# Side-chain swaps in an antibody against RBM12

A tyrosine stands out on a strand of human RNA-binding protein 12 (RBM12), in a site it shares with a phenylalanine and several basic and polar residues. The binder is an antibody Fv, made of heavy-chain (HC) and light-chain (LC) variable domains.

Target sequence: FCVYLKGLPFEAENKHVIDFFKKLDIVEDSIYIAYGPNGKATGEGFVEFRNEADYKAALCRHKQYMGNRFIQVHPITK

Starting design: VH: QVQLVQSGAEVKKPGASVKVSCKASGYTFTSYYMNWVRQAPRQGLEWMGMIQPSDGETTYAQKFKDRVTMTRDTSTSTVYMELSSLRSEDTAVYYCARSGWDTGDYYFDYWGQGTLVTVSS VL: DIVMTQTPLSLSVTPGQPASISCRSSESLLYKDDETYFYWYLHKPGQPPQLLIYLGSNRASGVPDRFSGSGSGTDFTLKISRVEAEDVGVYYCMQNIELPYTFGGGTKVEIK

Predicted structure:
Amino acid sequence: FCVYLKGLPFEAENKHVIDFFKKLDIVEDSIYIAYGPNGKATGEGFVEFRNEADYKAALCRHKQYMGNRFIQVHPITK
Amino acid sequence: QVQLVQSGAEVKKPGASVKVSCKASGYTFTSYYMNWVRQAPRQGLEWMGMIQPSDGETTYAQKFKDRVTMTRDTSTSTVYMELSSLRSEDTAVYYCARSGWDTGDYYFDYWGQGTLVTVSS
Amino acid sequence: DIVMTQTPLSLSVTPGQPASISCRSSESLLYKDDETYFYWYLHKPGQPPQLLIYLGSNRASGVPDRFSGSGSGTDFTLKISRVEAEDVGVYYCMQNIELPYTFGGGTKVEIK
Repeated sequence: FCVYLKGLPFEAENKHVIDFFKKLDIVEDSIYIAYGPNGKATGEGFVEFRNEADYKAALCRHKQYMGNRFIQVHPITK
Repeated sequence: QVQLVQSGAEVKKPGASVKVSCKASGYTFTSYYMNWVRQAPRQGLEWMGMIQPSDGETTYAQKFKDRVTMTRDTSTSTVYMELSSLRSEDTAVYYCARSGWDTGDYYFDYWGQGTLVTVSS
Repeated sequence: DIVMTQTPLSLSVTPGQPASISCRSSESLLYKDDETYFYWYLHKPGQPPQLLIYLGSNRASGVPDRFSGSGSGTDFTLKISRVEAEDVGVYYCMQNIELPYTFGGGTKVEIK
């Protein structure tokens, strides 16, 4: 039960992803934030959920805000 | 049919507060953000903040953060915007405006008729 | 905050003639989904603002085809191919890629 994240702020950290999905049962060790060669976040990420109900709830947070920018949450196969 | 009906014009003194209401009808009230946008005389539009009616969560523009409070009453499908410590530069027409969030975009598709707030001594 | 700069501040147009309004953003409005989070609104006297163009170049429902939006990234243009009397008002660009949402300073369009 994995989602793909787009539009993460450059300063995004695992704690921001955890807070964005507050009240959902995320696999914290699965949080991945992509970084470019300059060490800055590229705006992409990945996170896994422990059950289908929380995965579906996570998809409903599509275009909600992390800081000043909204986040896209997309289903992913893999 | 979507409709946003705002409360009537108000005249206030500096230092007072004003509370403007926006009653929604014709759609599922809790499914859309409600925004507040104002326009001072001979000036442009300025976004003040928004409220998510489902849980009451608010996001305020930094300029207004210390003076604005937005609330809602889901039983009457009404949003309120309260602006405190009024100054003469707060004289403006205040609009509520709906924006979607499901798979859509947060542009303002329906607006209230506007509420003139005049701050004068 | 993203600054939206409109030019010109005002236009006086002969009926039936074209008009063009520019808006520049201080940051790119192109998002990772390849959409451009940029909008044009028209504020007619005595009415609330109305949406003309959404997501860069799409006309909103009921907007005549004489209105067209173009541009990408930071530079945007609204064109009116033949200005009519009902087109009078103040035109605003807006971005919603980042909070706070910000508007351009407006372009007043009048008929000569």

Numbering is sequential along each chain shown, not by an antibody scheme. Binder residues carry HC or LC, and all others belong to the target. Every structure and every shift in binding here is computed, and none has been checked by experiment. Each trial makes a swap in the incumbent, the best design so far, and is judged against it.

## Trial 1: LC K32N

LC K32 lies in CDR-L1, and its contacts are unknown because the starting design cannot be placed reliably on the target. Can I order LC K32N without worrying about losing binding?

Result: Yes, binding is predicted to hold steady. The asparagine hydrogen-bonds to the backbone of target G7, T42 and G43, but these bonds bring no clear advantage. The start remains the incumbent.

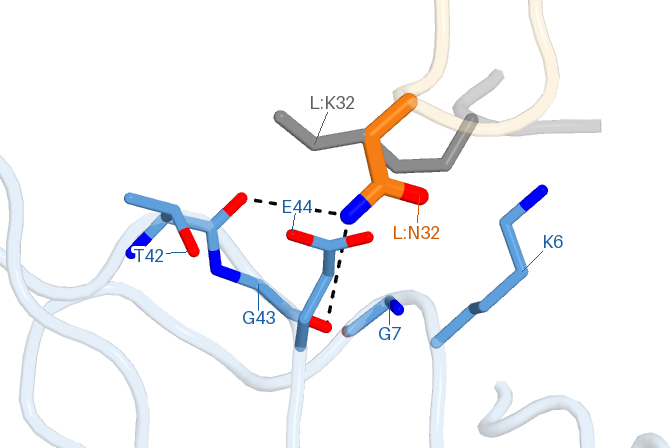
LC K32N, with the old side chain gray, the new one orange, and target K6, G7, T42, G43 and E44 blue. Only one of the repeated predictions is pictured each time, with dashes for its possible hydrogen bonds; the text counts only contacts that most of the models share.

## Trial 2: LC Y31W

LC Y31, next door in CDR-L1, likewise has no dependable contacts to report. True or false: LC Y31W makes the antibody a weaker binder.

Result: True, it is predicted to become weaker. The variant's placement is also uncertain, so contacts cannot explain the loss. The tyrosine stays.

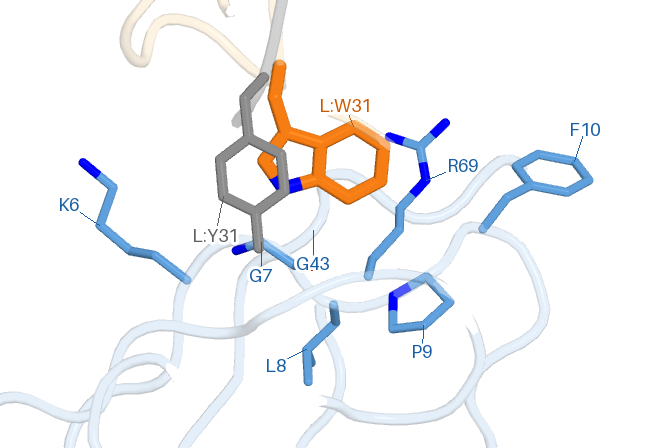
LC Y31W, with the old binder laid onto the new pose, near target K6 to F10, G43 and R69.

## Trial 3: LC K32T

Threonine now replaces LC K32, whose partners remain unresolved. Is this variant expected to keep, gain or lose binding?

Result: It is expected to gain binding. LC T32 hydrogen-bonds through its backbone to target K6, bonds to the backbone of G7 and rests against that glycine. Since asparagine also bonds to G7, threonine's close fit may be what matters. This variant becomes the incumbent.

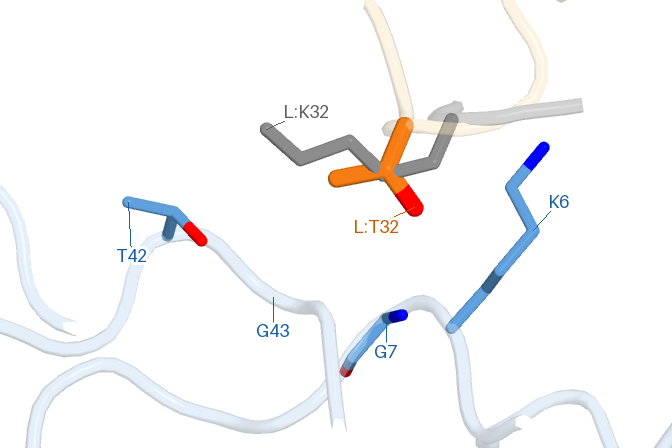
LC K32T beside target K6, G7, T42 and G43.

## Trial 4: LC I97S

LC I97, in CDR-L3, leans against target R69. Characterise the binding outcome of LC I97S.

Result: Severely impaired binding is predicted, and the complex no longer settles into a trustworthy arrangement. Small, polar serine may remove nonpolar bulk that supports the loop beside R69. The swap is dropped.

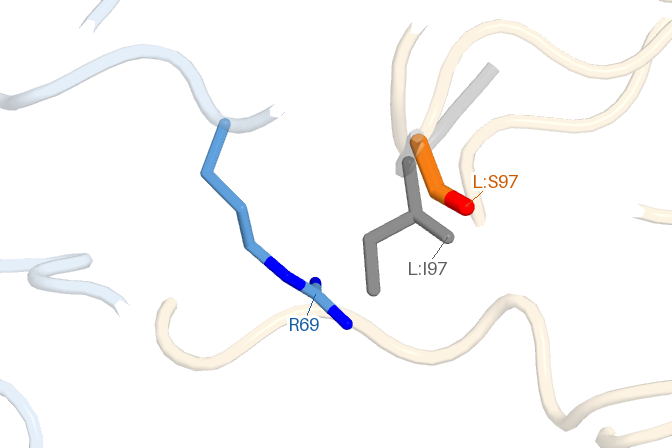
LC I97S beside target R69.

## Trial 5: HC T59V

HC T59, in CDR-H2, makes no lasting contact with the target. Can I order HC T59V without risking binding?

Result: Yes, modelled binding stays about level. Valine, similar in size to threonine, also fails to engage the target. Elsewhere LC D33 settles against target Q72, to no evident benefit. The incumbent stands.

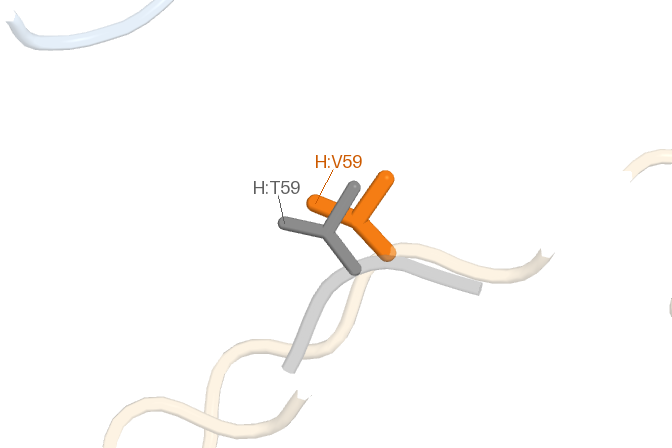
HC T59V, with no target residue near enough to be drawn.

## Trial 6: HC T59R

The same unengaged HC T59 is exchanged for a long, positively charged arginine. True or false: HC T59R weakens binding.

Result: False, predicted binding becomes far stronger. The arginine lies against target Y65 and hydrogen-bonds to the backbone of G67. LC T32 gains a hydrogen bond to Q72, while LC D33 trades its bond to Q72 for a salt bridge with K63. Arginine's reach may help in this setting, though the gain could also reflect the rearranged CDR-L1 contacts. The swap joins LC K32T in the incumbent.

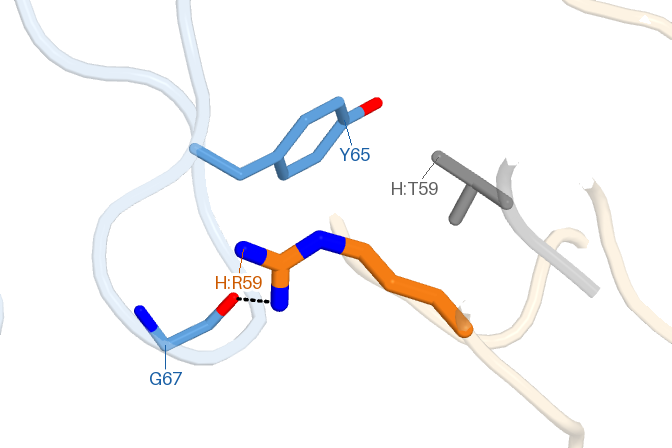
HC T59R beside target Y65 and G67.

## Trial 7: LC I97M

In this incumbent, LC I97 only grazes target N68, R69 and F70. I would be grateful to learn whether LC I97M is expected to keep, gain or lose binding.

Result: A large loss is expected. Methionine brushes the same residues, but other contacts shift. Packing of HC Y106 against Y65 disappears, and both LC Y31 and LC T32 lose contacts with Q72. New hydrogen bonds from HC G104 to K63, HC Y106 to Q64 and LC Y31 to G7 do not compensate. Given the serine result, isoleucine's branched, nonpolar shape probably helps position the loop. It stays.

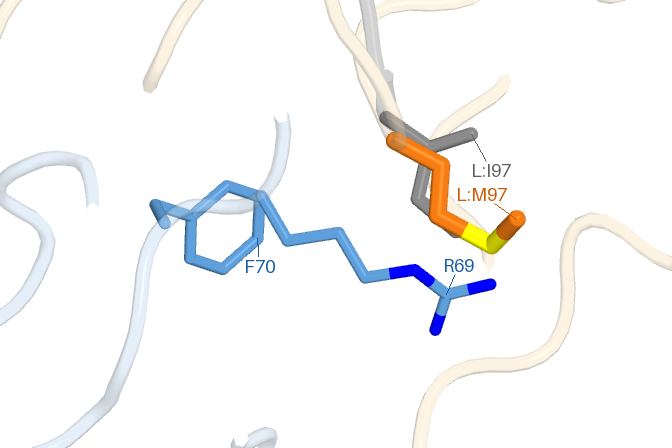
LC I97M beside target R69 and F70.

## Trial 8: LC E98W

LC E98, in CDR-L3, sits against target N68 and R69 and forms a salt bridge with the latter. Characterise the binding outcome of LC E98W.

Result: Impaired binding is predicted. Tryptophan presses on P9, N68 and R69, without the salt bridge. LC Y31 and LC I97 gain contacts with R69 and HC G104 bonds to K63, but HC W101 no longer rests on Q64. The bulky ring may nudge the antibody into a poorer fit, so the lost charge need not be the cause. The incumbent is kept.

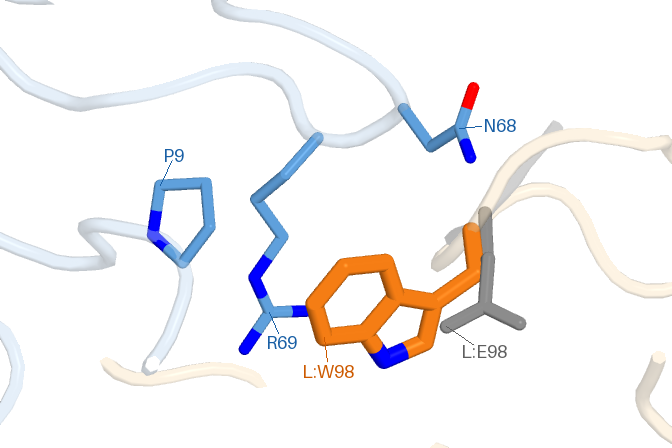
LC E98W beside target P9, N68 and R69.

## Trial 9: LC N96A

LC N96, also in CDR-L3, makes only glancing contact with target Y65 and F70. Can I order LC N96A without worrying about losing binding?

Result: Yes, binding is expected to hold. Alanine just skims F70, and HC W101 loses its packing against Q64. The asparagine's amide appears to contribute little, but the swap is not carried forward.

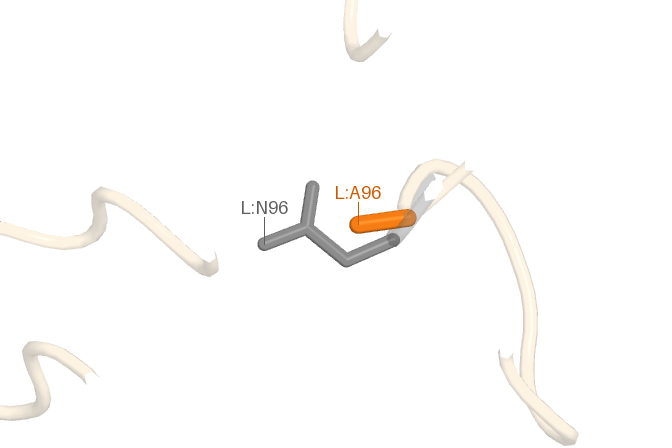
LC N96A, with no target residue close enough to show.

## Trial 10: LC N96T

LC N96, at the fringe of target Y65 and F70, now becomes a branched residue with a hydroxyl. True or false: LC N96T makes a weaker binder.

Result: False; computed binding barely shifts. Threonine keeps the same faint contacts, while HC R59 loses its hydrogen bond to the G67 backbone, which suggests that bond is dispensable. The incumbent is unchanged.

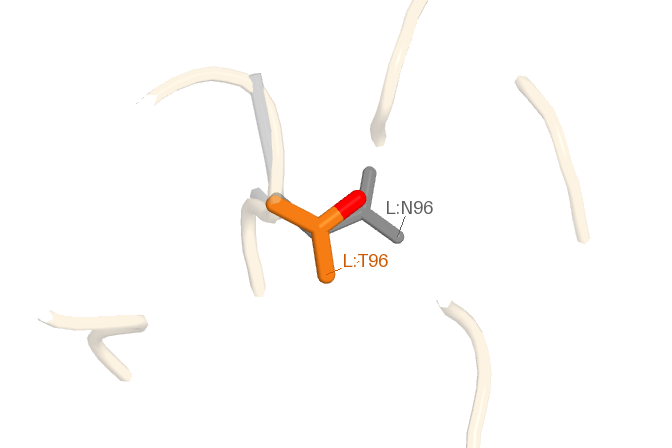
LC N96T, with no target residue within drawing range.

## Trial 11: LC N96S

Serine takes the place of LC N96, which lightly touches target Y65 and F70. Is LC N96S expected to keep, gain or lose binding?

Result: It is expected to gain binding. Serine's own contacts are just as faint, but CDR-H3 engages more closely: HC W101 hydrogen-bonds to Q64 through both backbone and side chain, and the HC G104 backbone bonds to K63. A small hydroxyl-bearing residue may help the neighbouring loop settle, whereas alanine lacks the hydroxyl and threonine adds a methyl. The swap enters the incumbent.

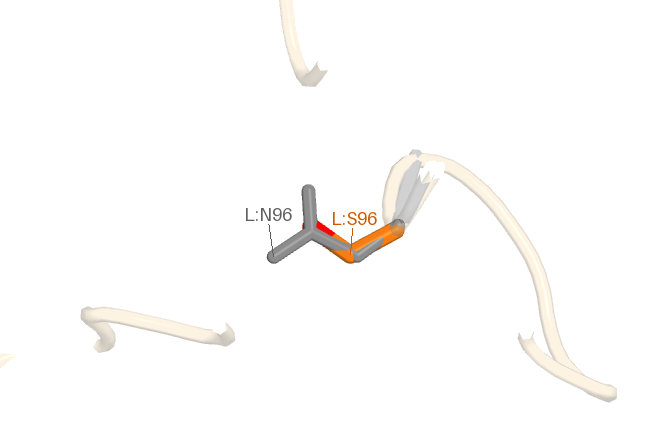
LC N96S, with no target residue near enough to appear.

## Trial 12: HC Y33M

HC Y33, in CDR-H1, rests against target Y65. Characterise the binding outcome of HC Y33M.

Result: Essentially unchanged binding is predicted. Methionine finds no stable partner on the target, and HC W101 loses its hydrogen bonds and packing with Q64, while the HC T103 backbone gains a bond to K63. The contacts do not explain why these losses cost so little. The incumbent keeps its tyrosine.

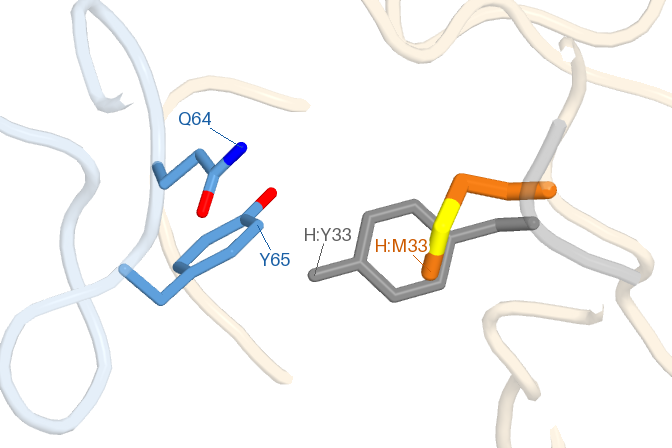
HC Y33M beside target Q64 and Y65.

## Trial 13: LC E98T

LC E98 now lies along target R69 and pairs with its charge. Can I order LC E98T without sacrificing binding?

Result: Yes, binding is predicted to hold steady. Threonine gives up the R69 contacts and hydrogen-bonds to the backbone of N68. The salt bridge thus seems replaceable, which points to bulk as tryptophan's problem. The incumbent retains glutamate.

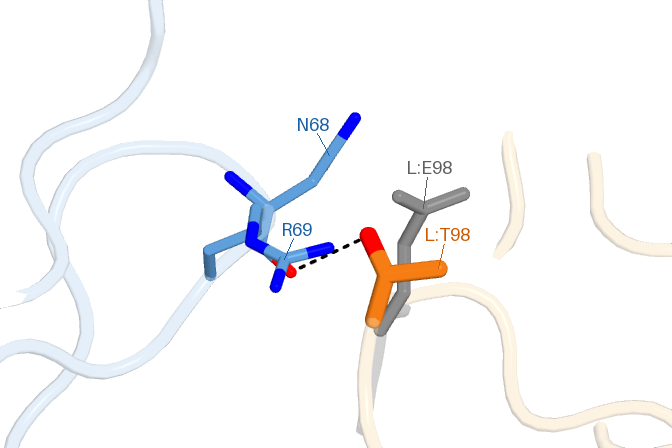
LC E98T beside target N68 and R69.

## Trial 14: HC R59T

HC R59 lies against target Y65 and hydrogen-bonds to the backbone of Y65 and G67. True or false: restoring threonine with HC R59T weakens binding.

Result: False; predicted binding hardly moves. Threonine makes no persistent target contact, and LC E98 stops packing against R69. The contacts do not reconcile this with the large gain in trial 6. LC N96S, the only other sequence change since then, may make the arginine less necessary. The incumbent keeps HC R59.

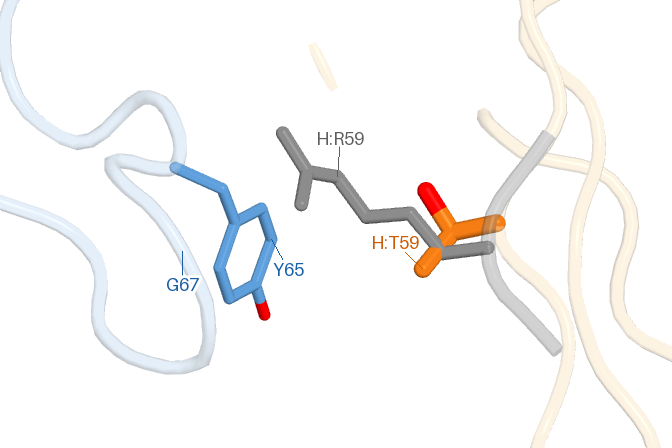
HC R59T beside target Y65 and G67.

## The best design

The best design carries LC K32T, HC T59R and LC N96S. It is predicted to bind far better than the start, with moderate confidence in its modelled interface.

Final design: VH: QVQLVQSGAEVKKPGASVKVSCKASGYTFTSYYMNWVRQAPRQGLEWMGMIQPSDGETRYAQKFKDRVTMTRDTSTSTVYMELSSLRSEDTAVYYCARSGWDTGDYYFDYWGQGTLVTVSS VL: DIVMTQTPLSLSVTPGQPASISCRSSESLLYTDDETYFYWYLHKPGQPPQLLIYLGSNRASGVPDRFSGSGSGTDFTLKISRVEAEDVGVYYCMQSIELPYTFGGGTKVEIK

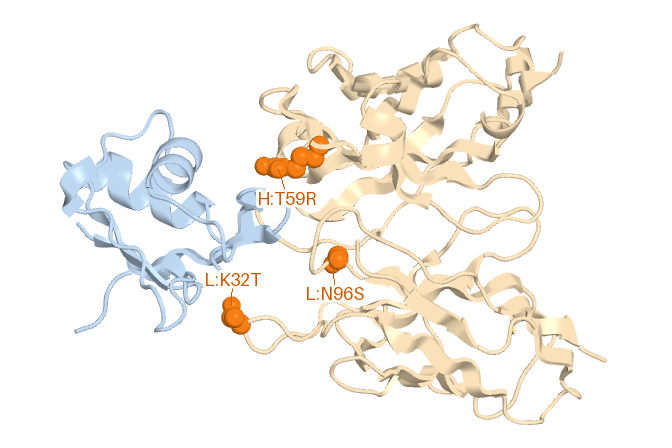
The whole final complex, with the target pale blue, the binder pale orange and the side chains that differ from the start as orange spheres.

## What this target wants

The predictions favor aromatic and nonpolar side chains around target Y65 and F70. HC Y33, HC M50, HC Y106 and LC L99 surround Y65, and LC Y101 hydrogen-bonds to it. HC Y106, LC Y31 and LC Y37 cover F70. Hydrogen bonds border this patch, from HC G104, HC Y106 and LC Y37 to K63, from HC W101 to Q64, and from LC L99 to the N68 backbone. Most of these positions are untested by swaps, so their importance is inferred from the model.

Among tested positions, the predictions favor threonine at LC 32, serine at LC 96 and isoleucine at LC 97, although the last two hardly meet the target. Arginine at HC 59 reaches Y65 and G67 but appears optional once LC S96 is present. HC 33 tolerates methionine, and LC 98 accepts glutamate or threonine. The predictions disfavor tryptophan at LC 31 or LC 98 and, most strongly, serine or methionine in place of LC I97.